# Mutational analysis of a minibinder against arsenate reductase ArsC

The target is arsenate reductase ArsC from Pseudomonadota.

Target sequence: MSDRVFNVLFLCKGNSARSIIAEAYLRSRNNSRLRAFSAGSTPLGYVQPLALDVLREAGVSTEGLRSKSWNEFSGPNAPVMDLVINLCEETRGEDCPSWPGRPATAYWAIPDPAAIKGTEIQKRVAYAHALTYLKRRADFLEHFSPEQLANLARHKYTGPSLDDDQGATA

Starting binder sequence: MSERERLKEELRELERNAPRVVDRFVRENPDLPEEEARRGAEAVRAIAREMQDDADAILAAGDNSMIQLLRAFIKEMEQ

Structure prediction before any mutation:
Amino acid sequence: MSDRVFNVLFLCKGNSARSIIAEAYLRSRNNSRLRAFSAGSTPLGYVQPLALDVLREAGVSTEGLRSKSWNEFSGPNAPVMDLVINLCEETRGEDCPSWPGRPATAYWAIPDPAAIKGTEIQKRVAYAHALTYLKRRADFLEHFSPEQLANLARHKYTGPSLDDDQGATA
Amino acid sequence: MSERERLKEELRELERNAPRVVDRFVRENPDLPEEEARRGAEAVRAIAREMQDDADAILAAGDNSMIQLLRAFIKEMEQ
């Protein structure tokens, strides 16, 4: 029986743009085996209007999206995360909580659309690009079973290699 | 060769191999759904290409499980 729901937590600093977009998009996939969440280390307390705009323009529901602290996911009554994905440029988790269940961890190098200081059009393009990046990676997650994703936590990437994976699980 | 160039070379290898591996997989497994396998290979190619542009950020982070996911997909197709 494989009815287990795989919980994915997207992190960024403010939980106002990239992690919100990722949560909303993955949730919109309606995959019965995946559940999406988001949080921030220093939540802004609101969602960026342009993040909401890009989601609505893509037909993705924005219901229930809020900026929230990652402390909501570190307590004993929090949902146990299976995968934690850092979207922040500074992704060293030196202040990161000890997550219940020792989830797999990942860093997705995605440009921060909120950092753009140009025209309104340039800002909107940046948010559209962020959605495109996050869509592609989130869709790819749907290929893997919970067991496959959990196994990656035990075999962290150790740097560039031209050889086959060292110490691959047997 | 620098770590940055080695990372980019690994990503180029993933980008190049994905279509070759999926073509072989589909041929050898005609009863399995082709569309999902090809969609996964297209994702590997596209993500690997995008990551080549972000090599400095990836190296600074020190942990990139996305590369492991890309490699896992390829290995799964090769069995």

None of these binders has been made or assayed, and all structures and effects on binding are computed predictions.

1. E to Q at position 76, in binder helix 3, gives a large predicted gain. The glutamate only grazes target Q148, whereas glutamine hydrogen-bonds to it, plausibly because an amide can donate as well as accept. The backbone of binder A60 also gains a hydrogen bond to target R92. This mutant becomes the incumbent, the best design so far.

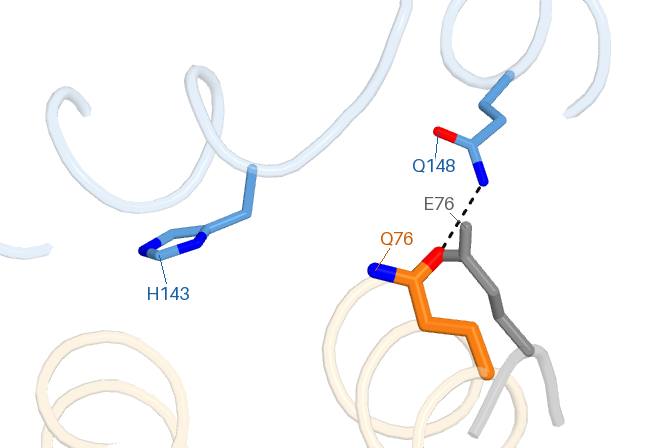
E to Q at position 76 beside target H143 and Q148, with the old side chain gray, the new one orange and target residues blue. Dashes in these pictures mark polar contacts in a single prediction; some don't hold up in repeat predictions, and the text doesn't count them.

2. I to F at position 67, in helix 3, greatly reduces predicted binding. The isoleucine touches target Y157 in the starting design but has no consistent target contact in the incumbent. The mutant cannot be placed reliably, so contacts do not explain the loss.

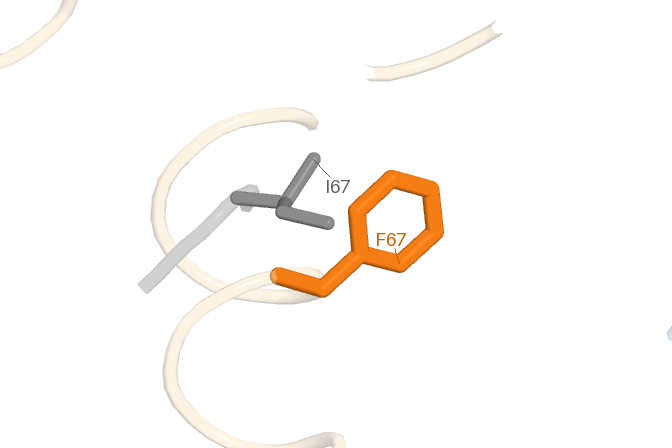
I to F at position 67, with no target residue near enough to draw.

3. L to F at position 7, in helix 1, is far inferior to the incumbent by the score. The leucine has no persistent target contact, and the mutant's binding mode is uncertain. The larger ring may disturb the binder's own packing.

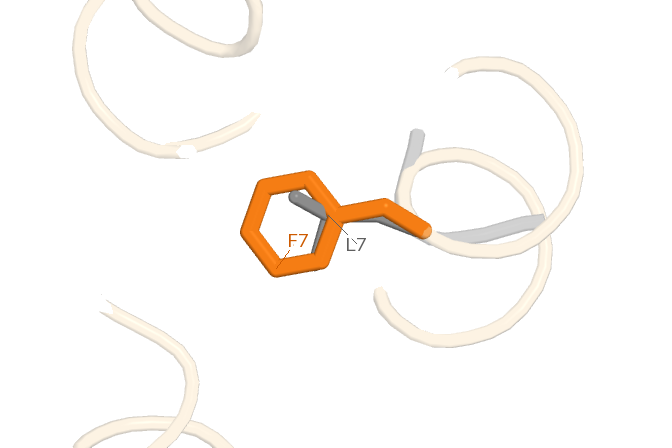
L to F at position 7, with no target residue within drawing range.

4. A to I at position 43, in helix 2, produces a large predicted loss. Both residues rest against target F140, but the binder shifts, losing the hydrogen bond from its A60 backbone to target R92 and the contact of its A61 with target Y107. Isoleucine branches close to the backbone and may fit this helical site poorly.

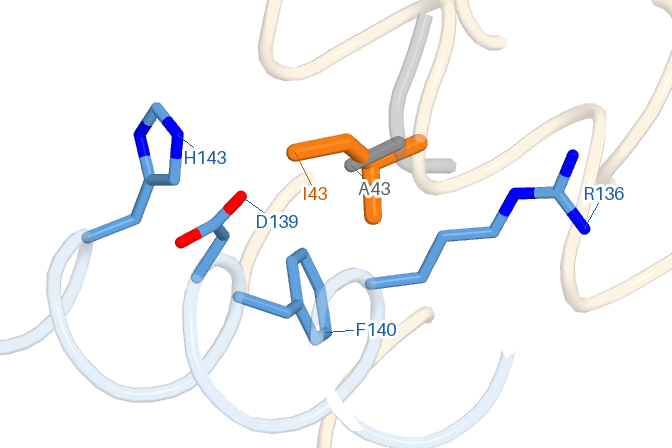
A to I at position 43, with target R136, D139, F140 and H143.

5. A to L at position 43 improves predicted binding. Leucine keeps alanine's contact with target F140 and also reaches target R136 and D139, although binder F73 loses touch with target H143. Since leucine and isoleucine are the same size, shape probably separates them, with the more distant branch fitting better. This mutant is the new incumbent.

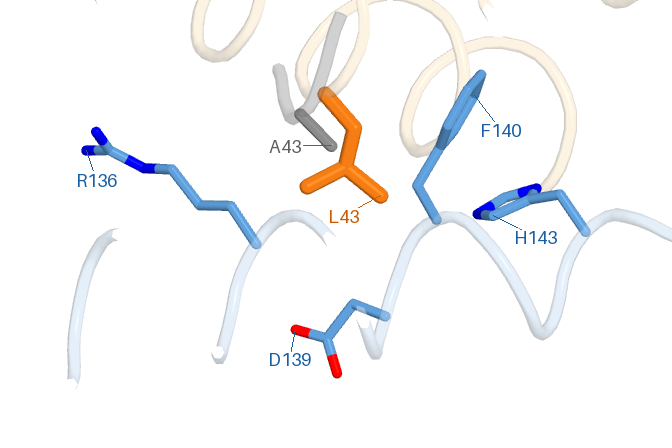
A to L at position 43, with target R136, D139, F140 and H143.

6. S to D at position 65, L to K at position 69 and F to M at position 73, all in helix 3, together cause a large predicted loss. In the incumbent, the serine meets target A106, the leucine target F140, F144 and L152, and the phenylalanine target F140 and F144. No dependable complex emerges. A charge in this hydrophobic patch is a likely cost, but the three effects cannot be separated.

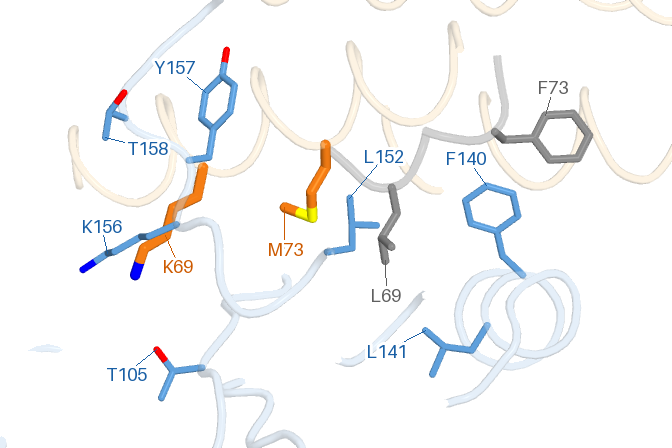
L to K at position 69 and F to M at position 73, overlaid on the earlier pose near target F140, L141 and L152.

7. M to L at position 66, in helix 3, leaves predicted binding essentially unchanged. Leucine retains target W108 and R137 but gives up F140. Meanwhile, target W108 gains a hydrogen bond from binder S65 and a contact with binder L69, which may offset that loss. The incumbent keeps methionine.

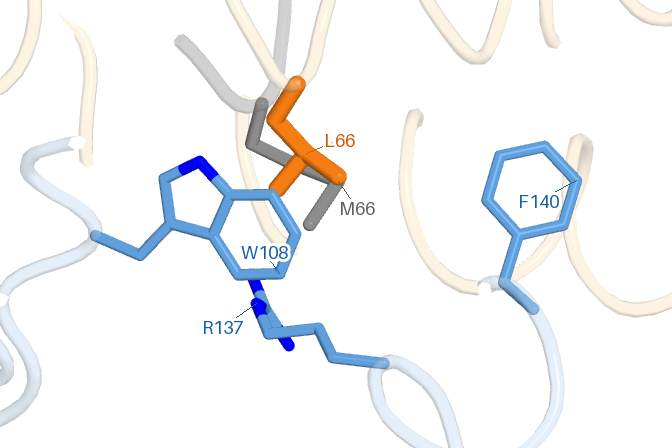
M to L at position 66, with target W108, R137 and F140.

8. With L to E at position 69, predicted binding is sharply reduced. The leucine lies among target F140, F144 and L152, whereas the mutant has no reliable placement. A carboxylate would presumably shed water there without finding a polar partner in return.

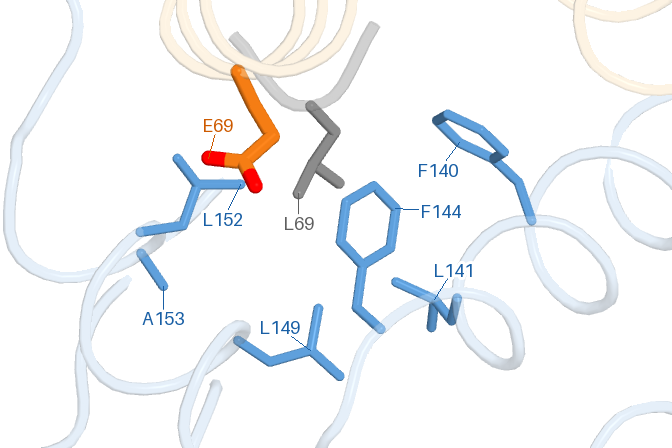
L to E at position 69, overlaid on the earlier pose near target F140, F144 and L152.

9. D to W at position 63, in the loop before helix 3, brings a large predicted loss. Aspartate lies against target Y107 and hydrogen-bonds to its backbone. Tryptophan instead touches target T105, A106, H155 and K156. Broader contact apparently fails to replace a well-placed polar interaction.

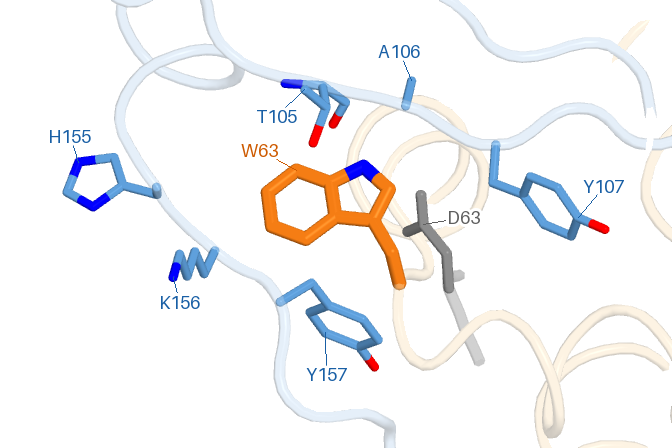
D to W at position 63, with target T105, A106, Y107, H155 and K156.

10. D to I at position 63 is far inferior by the score. The mutant's position on the target is unresolved. Like tryptophan, isoleucine lacks a side-chain acceptor for the backbone of target Y107, which supports the inference that this hydrogen bond matters.

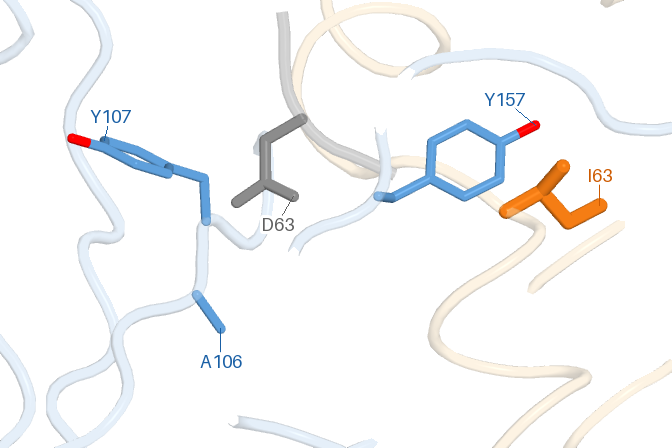
D to I at position 63, overlaid on the earlier pose near target A106, Y107 and Y157.

11. E to D at position 36, G to A at position 40 and E to R at position 50, all in helix 2, strongly reduce predicted binding. Binder E36 only brushes target H143, and binder G40 skims target F140 and H143, but binder E50 forms salt bridges with target R136 and R137. The mutant yields no trustworthy arrangement. Repulsion between arginines is plausible, although the other mutations may contribute.

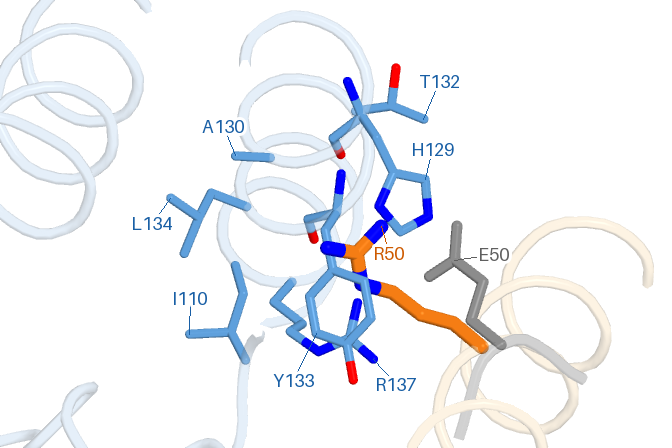
E to R at position 50, overlaid on the earlier pose near target T132, Y133 and R137.

12. D to L at position 54, in helix 2, results in a large predicted loss. The aspartate makes only marginal contact with target Y133, yet the mutant cannot be positioned with confidence. So light a contact does not account for the size of the effect.

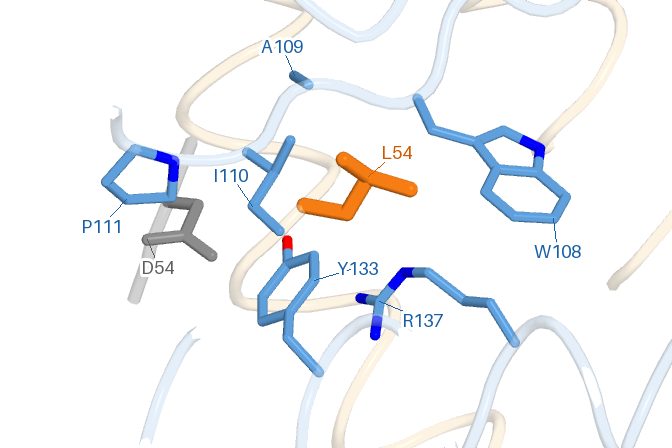
D to L at position 54, overlaid on the earlier pose near target W108, Y133 and R137.

13. A to S at position 61 in helix 2, with A to L at position 72 and F to W at position 73 in helix 3, yields a predicted gain. Serine keeps the contact with target Y107, and tryptophan those with target F140 and F144. At position 72, where alanine scarcely reaches target F144, leucine sits against both F144 and Q148. This added coverage may help, but no mutation is tested alone. All three enter the incumbent.

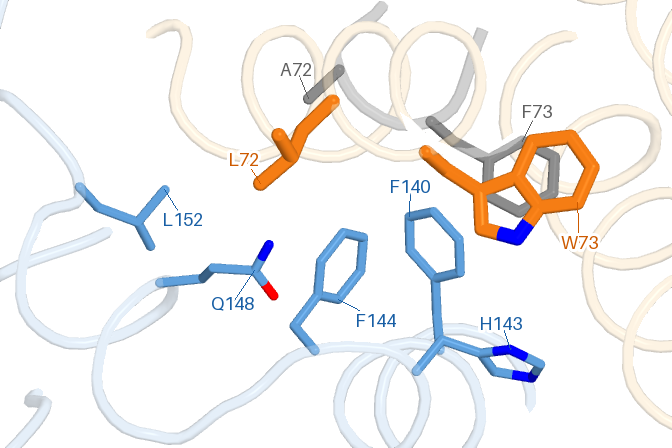
F to W at position 73 and A to L at position 72, with target F140, F144 and Q148.

14. L to V at position 69 greatly reduces predicted binding. Valine still touches target F140, F144 and L152, but interactions disappear elsewhere: binder L7 with target Y157, the binder A60 backbone with target R92, and binder Q68 with target L152. The shorter, β-branched residue may reach the patch only at the expense of the surrounding fit.

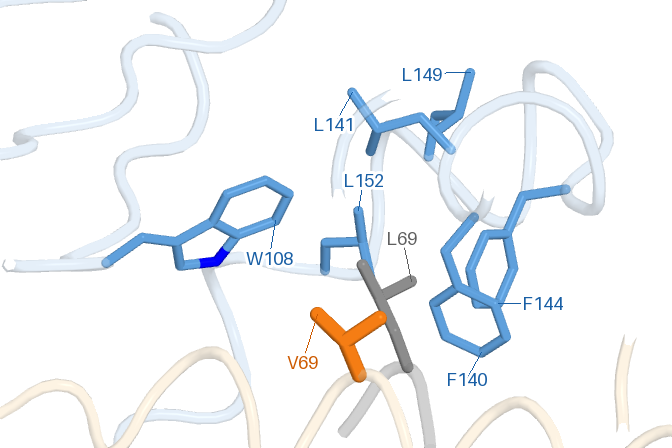
L to V at position 69, with target W108, F140, F144 and L152.

15. A to W at position 46, E to L at position 50 and L to T at position 72 make a mutant far inferior by the score. In the incumbent, the alanine touches target R136, the glutamate meets target Y133 and pairs with R136 and R137, and the leucine covers target F144 and Q148. The new contacts are uncertain, as no convincing complex is modelled. Crowding, lost salt bridges and reduced nonpolar coverage could each contribute.

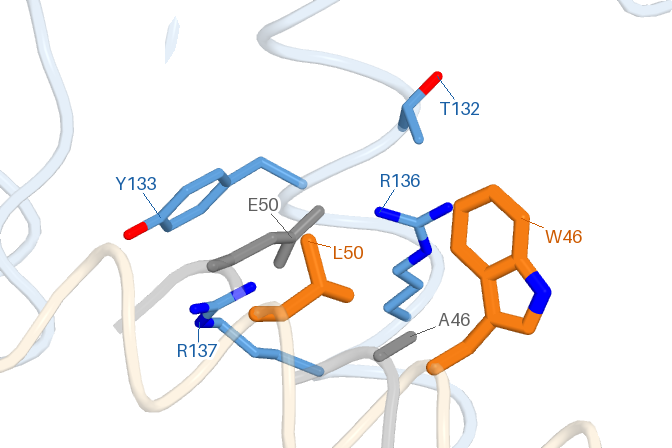
E to L at position 50 and A to W at position 46, overlaid on the earlier pose near target Y133, R136 and R137.

16. L to K at position 70, in helix 3, gives a predicted loss. Lysine preserves the contact with target F140, perhaps through its aliphatic stem, but binder Q68 loses its hydrogen bond to the backbone of target A153. A fully nonpolar side chain appears better suited to this site.

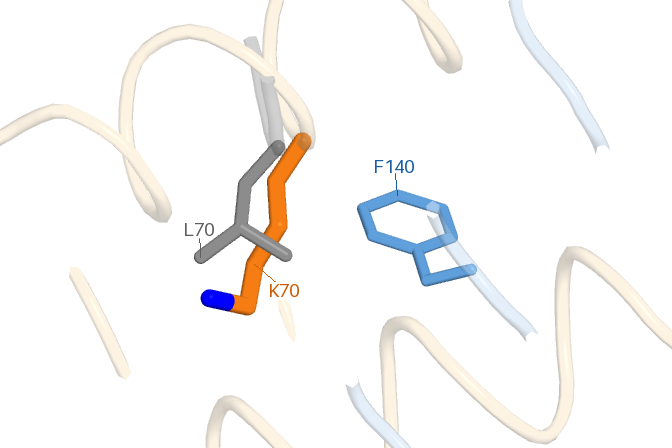
L to K at position 70, with target F140.

17. After E to D at position 10, in helix 1, predicted binding is about the same. Aspartate keeps the hydrogen bond to target Y157 but lacks glutamate's packing against target Y157 and P160, suggesting that this packing adds little. The incumbent retains glutamate.

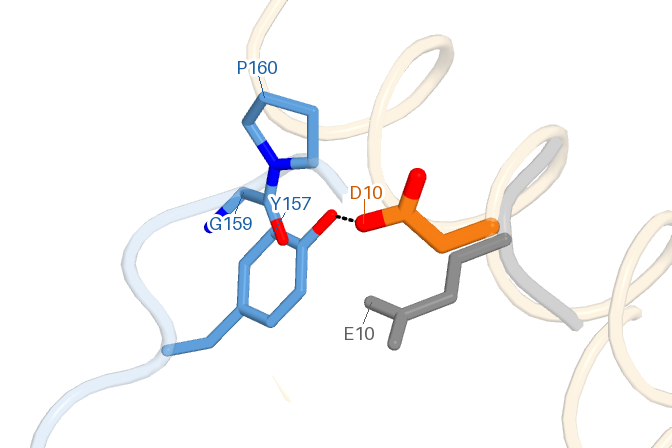
E to D at position 10, with target Y157, G159 and P160.

The best design overall is mutant 13, which is far superior to the start by the score and has a confidently predicted interface. It carries A to L at position 43, A to S at position 61, A to L at position 72, F to W at position 73 and E to Q at position 76.

Final binder sequence: MSERERLKEELRELERNAPRVVDRFVRENPDLPEEEARRGAELVRAIAREMQDDADAILASGDNSMIQLLRLWIKQMEQ

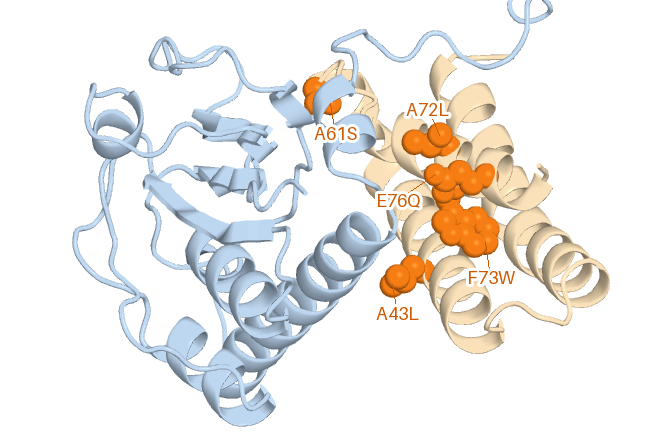
The final complex, with the target pale blue, the binder pale orange and side chains that differ from the start as orange spheres.

The predictions favor a hydrophobic binder face over target F140, F144 and L152, built from L43, V44 and I47 in helix 2 and M66, L69, L70, L72 and W73 in helix 3. Shape matters within this face: leucine is preferred to alanine or isoleucine at position 43 and to valine at position 69, while position 66 accepts methionine or leucine. Binder L72 and W73 are supported only as a set with S61.

Around that face, the predictions favor specific polar partners: glutamine at position 76 for target Q148, aspartate at position 63 for the target Y107 backbone, and either acidic residue at position 10 for target Y157. Aspartate is also preferred to leucine at position 54, and it hydrogen-bonds to target Y133 in the final model. Glutamate at position 50 complements target R136 and R137, although it is only ever replaced alongside other mutations. The changes to avoid, on this computed evidence, are charge at positions 69 and 70, β-branching at 43 and 69, hydrophobic replacements at 54 and 63, and phenylalanine at 7 and 67.